Client: The target is an HTH araC/xylS-type domain-containing protein from Alphaproteobacteria, possibly just one domain of it: MRRVLAYIEEHLADDIAVADLANVACLSIFHFTRAFAATMGVPPHRYVSQRRLENAKAMIAAGRASLSEIALDCQFSSQSSFTRAFRRAVGMTPAEYRETLR

The starting binder is a nanobody: QVQLVESGGGLVQPGGSLRLSCAASGSISSISLMGWYRQAPGEQRESVASMTSSGITDYADSVKGRFTISRDNAKNTVALQMNSLKPEDTAVYYCHAIIQDGLLFDEYWGQGTQVTVSS

The predicted pose of the binder on its target:
């Protein structure tokens, strides 16, 4: 799992296919998914999203980029798509989250 | 907002065949993975078959050679052809999808369709 976690950290800003992670682990997709969940407590796709979400939160907290710039950095097609995904994951919009930090 | 709707379940005799279908609808950016899980009464939900967007498949050992997963990317559908069915294949079958929007993944489940293999 250490090699898989290093691969994820190196590619947080890039596409990550579950098949690529399984290949790094030398396992089939189902075996990799079960082994990853047993070790990490969450499925691989959820772990990747959690790491990427923490990066988005850090960018909001830093206050240097607009929400539309952050959405682009997180490869969303629009700020509204980013807002929807962020709200689903965090329970509030990026703008609301930013207000909590003031 | 993605919905997964299964169809094709039913009652079949041992040795028979069924074809399950699942259609994904709603705000679909990119489907990373689609597949099928099943759960028999009193059992944990288990993986059955999956297919990535690039066409890489995986199957549970118990169904290899009997089940075939296929995908229609244009219609965002996945199908499971189940041949040589056995009583132990009796379960509720759930469609499963991992959908990517930007760098984030979301996981969706269908409501399930009953498959019963009995004489």
């Amino acid at each position: 799992m250490r090699r898989v976690l290093a691969y994820i950290e190196e590619h947080l800003a890039d596409d990550i296919a579950v098949a690529d992670l399984a290949n790094v682990a030398c396992l089939s997709i189902f075996h990799f998914t079960r082994a990853f969940a047993a070790t990490m407590g969450v499925p691989p796709h959820r772990y990747v999203s959690q790491r990427r979400l923490e990066n988005a939160k850090a960018m909001i907290a830093a206050g240097r980029a607009s929400l539309s710039e952050i959405a682009l950095d997180c490869q969303f097609s629009s700020q509204s798509s980013f807002t929807r995904a962020f709200r689903r994951a965090v329970g509030m919009t990026p703008a609301e989250y930013r207000e909590t930090l003031r | 907002q993605v919905q997964l709707v299964e169809s094709g379940g039913g009652l079949v005799q041992p040795g028979g065949s069924l074809r399950l279908s699942c259609a994904a609808s709603g705000s679909i950016s990119s489907i990373s993975l689609m597949g099928w899980y099943r759960q028999a009464p009193g059992e944990q939900r288990e993986s059955v078959a999956s297919m990535t967007s690039s066409g890489i498949t995986d199957y549970a050992d118990s169904v290899k050679g009997r089940f075939t997963i296929s995908r229609d990317n244009a219609k965002n559908t996945v199908a499971l052809q189940m041949n040589s069915l056995k009583p132990e294949d009796t379960a509720v079958y759930y469609c499963h999808a991992i959908i990517q929007d930007g760098l984030l993944f979301d996981e969706y489940w269908g409501q399930g369709t009953q498959v019963t293999v009995s004489s």

Where do they meet?

Consultant: On a mostly helical site. The binder's CDR3 lays Ile98, Leu103, Leu104 and Phe105 across a surface that includes target His45, Val48, Ser49, Arg52, Phe76 and Ala85. Binder Ser47, Ser50 and Asp58 gather around target Phe30. Numbering is sequential along each chain, with no antibody scheme. All structures and effects on binding here are computed predictions, not laboratory measurements.

Client: Each step is compared with the parent, the best design so far. What does p.Thr52Met do in CDR2?

Consultant: It is expected to hurt. Thr52 only grazes target Ile29, and with methionine the complex has no reliable predicted arrangement. A longer side chain may not fit there.

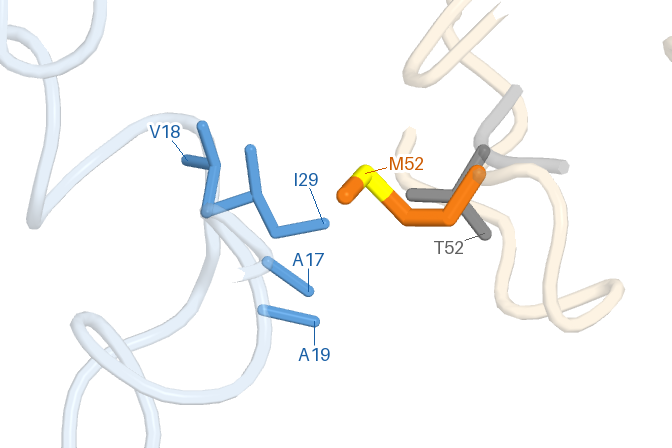
Binder p.Thr52Met with target Ala17, Val18, Ala19 and Ile29, showing the old side chain in gray, the new in orange and target residues in blue. The close-ups each come from a single predicted structure, whose polar contacts are dashed; only those that persist from model to model count as bonds in the text.

Client: And p.Tyr59Ser, also in CDR2?

Consultant: Computed binding stays about level. Tyrosine and serine both just brush target Phe30, so the ring seems to add little. The parent stays.

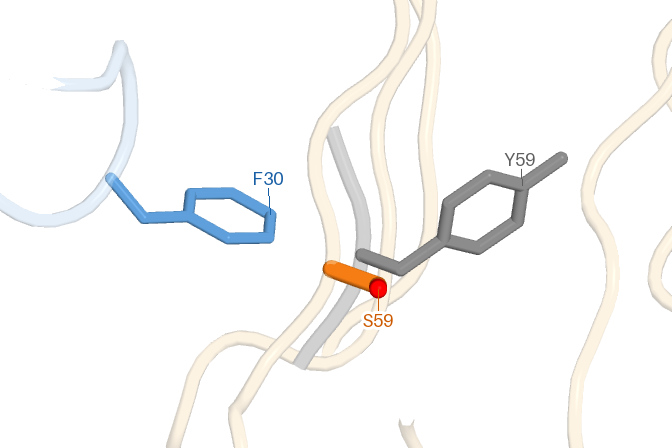
Binder p.Tyr59Ser beside target Phe30.

Client: What about p.Leu104Glu in CDR3?

Consultant: Computed binding goes down sharply. Leu104 rests against target Ser49, Phe76 and Ala85, whereas the glutamate variant cannot be placed with confidence. Burying a charge on this largely nonpolar patch is probably costly.

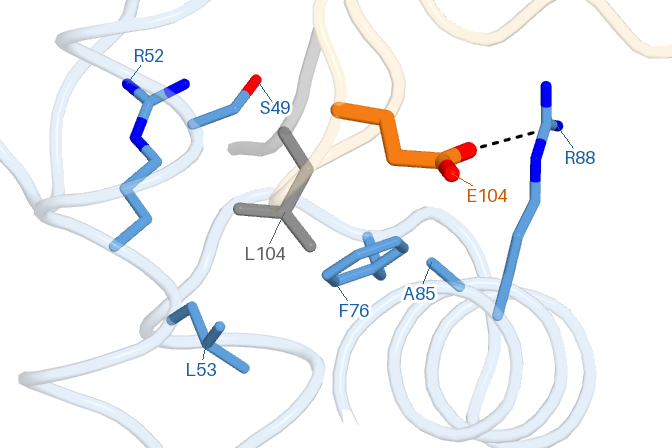
Binder p.Leu104Glu among target Ser49, Arg52, Leu53, Phe76, Ala85 and Arg88.

Client: Back in CDR2, how does p.Thr52Tyr fare?

Consultant: The calculation disfavors it. Threonine's light touch on target Ile29 gives way to an uncertain complex. Tyrosine and methionine are both larger than threonine, which suggests limited room.

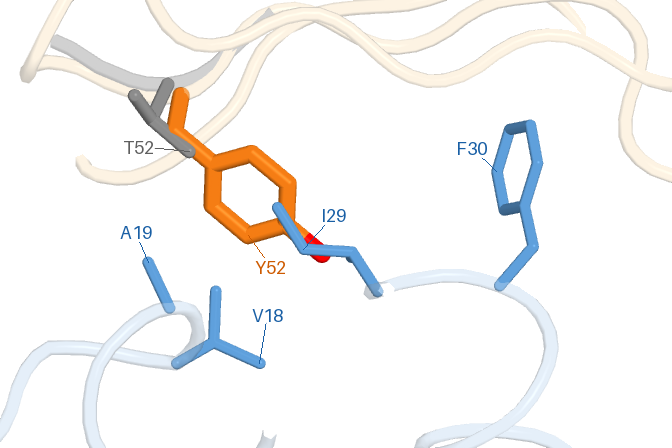
Binder p.Thr52Tyr overlaid on the parent's pose, with target Val18, Ala19, Ile29 and Phe30.

Client: What happens with p.Gly102Lys in CDR3?

Consultant: This mutation is expected to hurt. Gly102 skims target Cys74, Gln75 and Phe76, and no dependable pose emerges with lysine. The loop may need glycine's small size or backbone freedom.

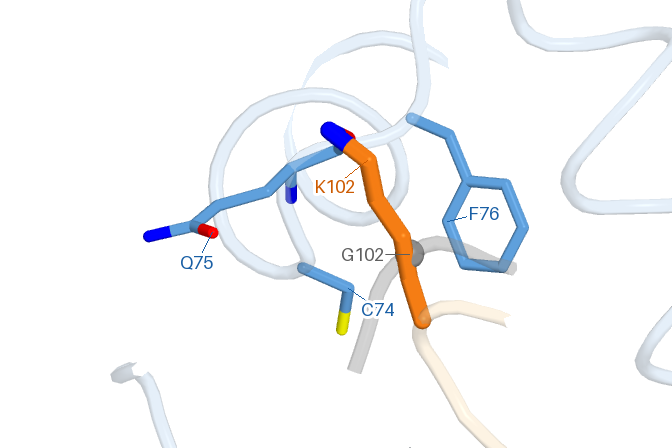
Binder p.Gly102Lys with target Cys74, Gln75 and Phe76.

Client: And next door, p.Asp101Gln?

Consultant: The calculation is indifferent, so the parent keeps aspartate. Asp101 leans on target Phe76, while glutamine only just reaches Phe76 and Arg88. That packing appears dispensable.

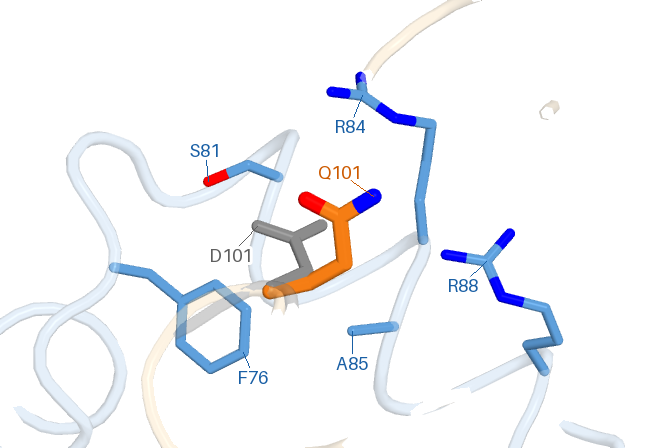
Binder p.Asp101Gln with target Phe76, Ser81, Arg84, Ala85 and Arg88.

Client: How about p.Tyr108Phe, at the end of CDR3?

Consultant: Computed binding is essentially unchanged, and tyrosine stays. Neither ring makes a lasting target contact in this design, so the hydroxyl has no evident job at the interface.

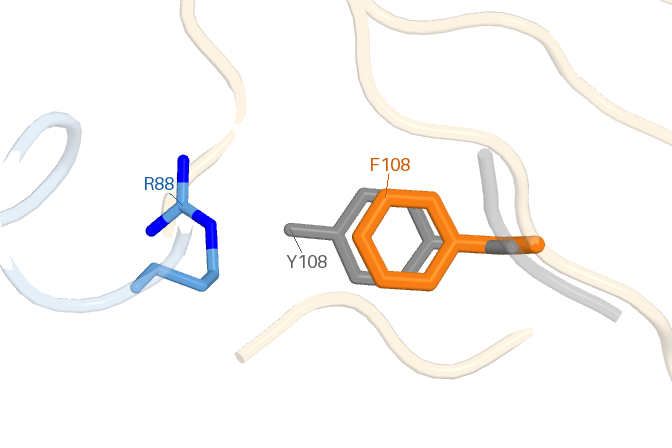
Binder p.Tyr108Phe with target Arg88.

Client: What does p.Ser50Lys do in CDR2?

Consultant: Computed binding goes down. Ser50 sits against target Phe30, and the lysine variant finds no convincing placement. A long, charged side chain probably suits that aromatic neighbor poorly.

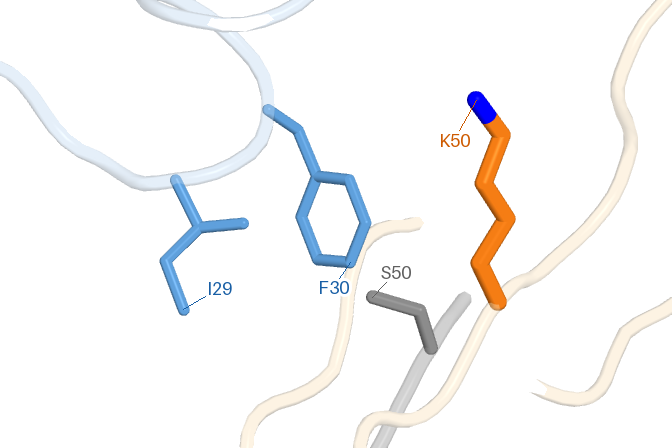
Binder p.Ser50Lys with target Ile29 and Phe30.

Client: And the opposite charge, p.Ser50Glu?

Consultant: It is also disfavored by the calculation. Serine's contact with target Phe30 again gives way to an unreliable pose. Since both signs lose, the likely problem is bulk, or burying any charge.

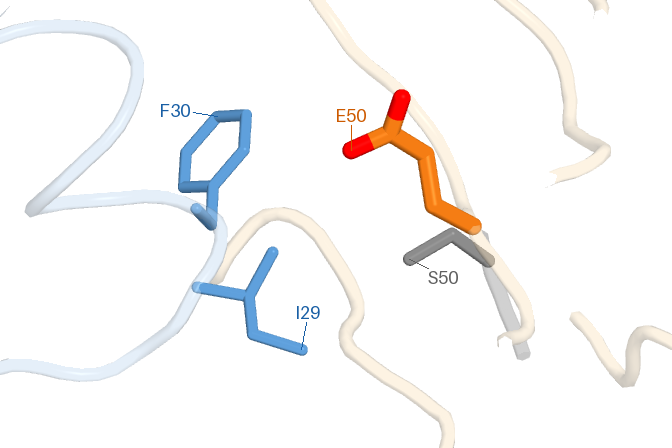
Binder p.Ser50Glu with target Ile29 and Phe30.

Client: What about p.Asp106Trp in CDR3?

Consultant: It is expected to help, and this variant becomes the parent. Asp106 forms a salt bridge with target Arg88. Tryptophan gives that up to lie across target Ala85, Arg88 and Ala89, and binder Tyr108 gains a hydrogen bond to Arg88. Two alanines and an arginine's long side chain plausibly make a good bed for a broad ring.

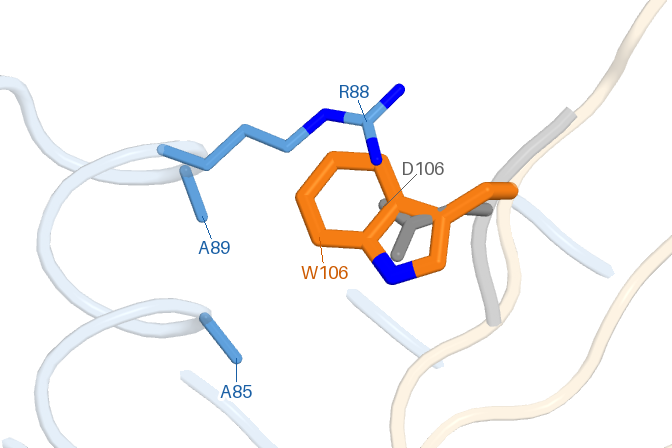
Binder p.Asp106Trp with target Ala85, Arg88 and Ala89.

Client: On that parent, how does p.Gln100Thr in CDR3 fare?

Consultant: Computed binding drops. Gln100 lightly touches target Asp15 and Arg52, while threonine holds no steady contact, although binder Asp101 picks up packing on target Phe76. Glutamine's reach may matter, but such faint contacts hardly explain the loss.

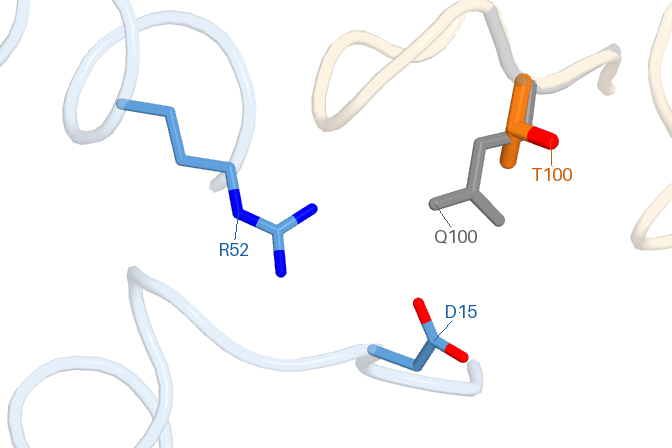
Binder p.Gln100Thr with target Asp15 and Arg52.

Client: And p.Ile98Val, in the same loop?

Consultant: It is strongly disfavored by the calculation. Ile98 presses against target His45, and with valine the binder's position becomes uncertain. Only one carbon is lost, which suggests that this contact, or the loop shape behind it, needs a precise fit.

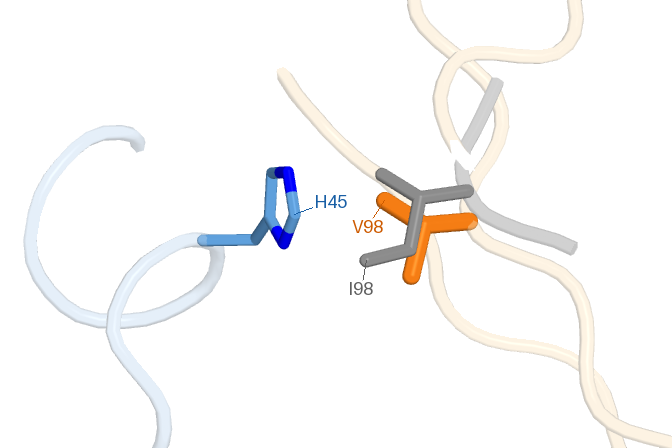
Binder p.Ile98Val beside target His45.

Client: What does p.Tyr108Asn do?

Consultant: It is expected to hurt. In this parent Tyr108 hydrogen-bonds to target Arg88, whereas asparagine makes no stable contact, presumably because it is too short. The neutral phenylalanine step comes from a design without that bond, so its tolerance need not carry over.

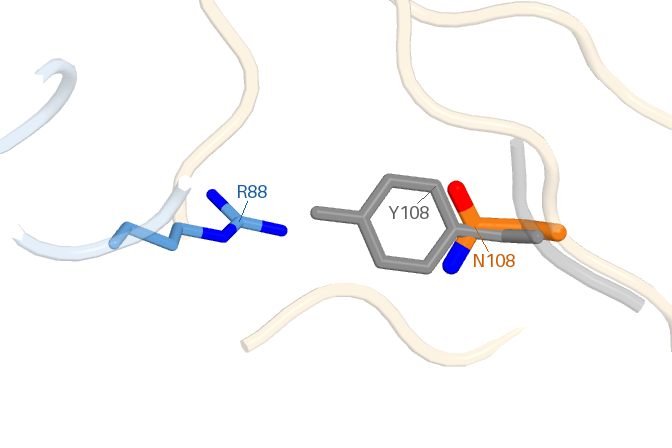
Binder p.Tyr108Asn with target Arg88.

Client: How about p.Leu103Pro, in the middle of CDR3?

Consultant: Computed binding goes up, and proline joins Trp106 in the parent. Leucine contacts target Ala13, Arg52, Cys74 and Gln75, and its backbone hydrogen-bonds to Arg52 and to the backbone of Cys74. Proline keeps the Arg52 bond, loses the Cys74 bond and nestles against target Gln75 and Phe76. Binder Leu104 also reaches target Leu53. Proline's ring may hold the loop in a suitable shape, outweighing the lost contacts.

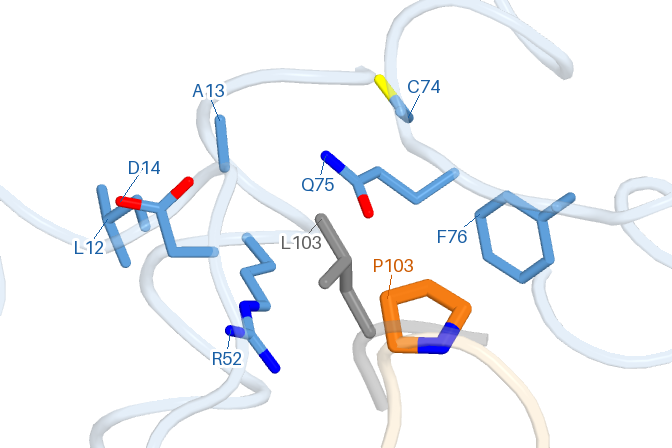
Binder p.Leu103Pro with target Ala13, Arg52, Cys74, Gln75 and Phe76.

Client: What if p.Trp106Asp now restores the original residue?

Consultant: The calculation disfavors the reversal, so tryptophan stays. The salt bridge to target Arg88 returns, at the price of packing against Arg88 and Ala89. In both backgrounds, covering this helix seems worth more than pairing charges.

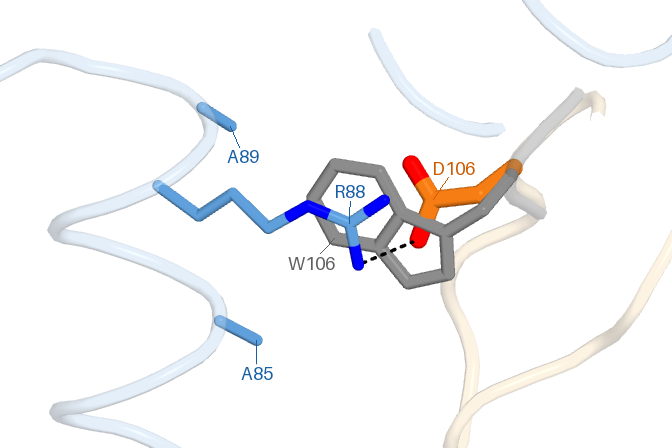
Binder p.Trp106Asp with target Ala85, Arg88 and Ala89.

Client: And p.Ser50Gly in CDR2?

Consultant: It is favored by the calculation and is carried forward. Serine lies against target Phe30, which glycine scarcely touches. No new contact explains the gain, but alongside the lysine and glutamate results, it suggests that Phe30 needs room.

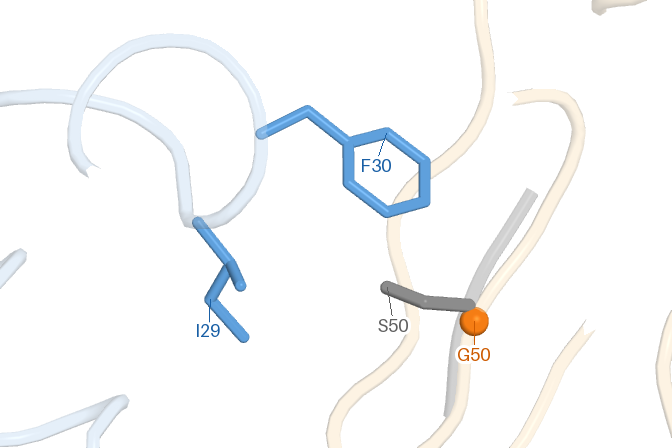
Binder p.Ser50Gly with target Ile29 and Phe30.

Client: What does p.Tyr59Phe do in that region?

Consultant: It is expected to make little difference, and the parent is unchanged. Either ring has only glancing contact with target Phe30. As with serine here, the side chain seems peripheral.

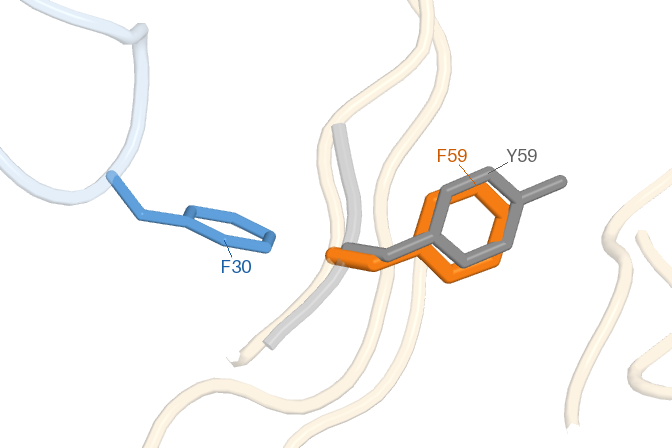
Binder p.Tyr59Phe beside target Phe30.

Client: How does p.Leu104Arg fare in CDR3?

Consultant: It is expected to hurt badly. Leucine still fits against target Ser49, Phe76 and Ala85, while arginine leaves no trustworthy pose. Together with glutamate, this points to a need for a hydrophobic side chain.

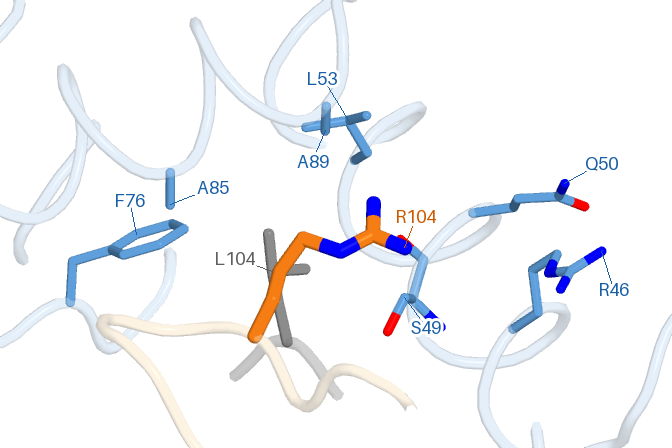
Binder p.Leu104Arg overlaid on the parent's pose, with target residues including Ser49, Leu53, Phe76 and Ala85.

Client: And its neighbor, p.Phe105Arg?

Consultant: Computed binding falls steeply. Phe105 sets its ring against target His45 and Val48, and its backbone hydrogen-bonds to target Ser49. The arginine variant has no well-defined placement. A flexible cation probably replaces that ring poorly, especially at a site already rich in arginine.

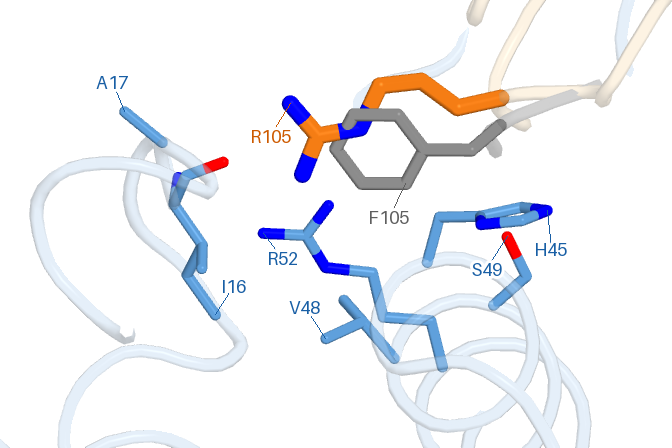
Binder p.Phe105Arg overlaid on the parent's pose, with target residues including His45, Val48, Ser49 and Arg52.

Client: Which design is best overall?

Consultant: The one carrying p.Ser50Gly/p.Leu103Pro/p.Asp106Trp. Its computed binding is far better than that of the start, and its interface is predicted with confidence.

Its sequence is: QVQLVESGGGLVQPGGSLRLSCAASGSISSISLMGWYRQAPGEQRESVAGMTSSGITDYADSVKGRFTISRDNAKNTVALQMNSLKPEDTAVYYCHAIIQDGPLFWEYWGQGTQVTVSS

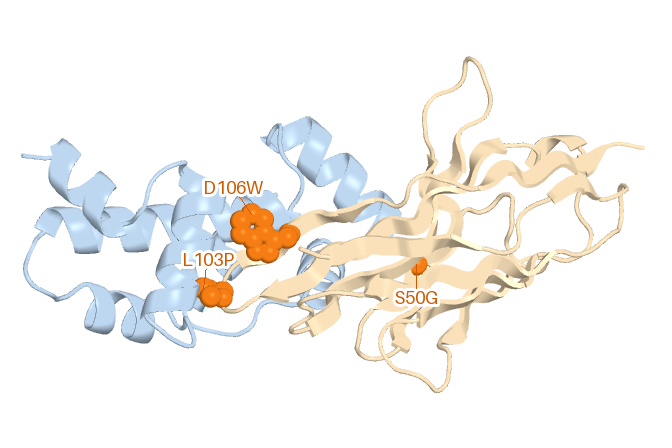
The whole final complex, with the target in pale blue, the binder in pale orange and side chains that differ from the start as orange spheres.

Client: So what does this target want from a binder?

Consultant: The predictions favor a hydrophobic CDR3 core: Ile98 on target His45, Leu104 on target Ser49, Phe76 and Ala85, and Phe105 on target His45 and Val48. Around it they prefer proline at binder position 103, tryptophan at 106 over target Ala85, Arg88 and Ala89, and a tyrosine at 108 that can hydrogen-bond to that arginine.

Near target Phe30 they favor glycine at binder position 50. Binder Ser47 touches the same ring, and Asp58 hydrogen-bonds to target Ser28 and the backbone of Ile29 and Phe30, though no step tests either residue. Binder positions 59 and 101 tolerate the mutations tried.

The predictions argue most strongly against charged replacements at binder positions 104 and 105, and against shortening Ile98. They also discourage large side chains at 50, 52 and 102, and the shorter replacements tried for Gln100 and Tyr108.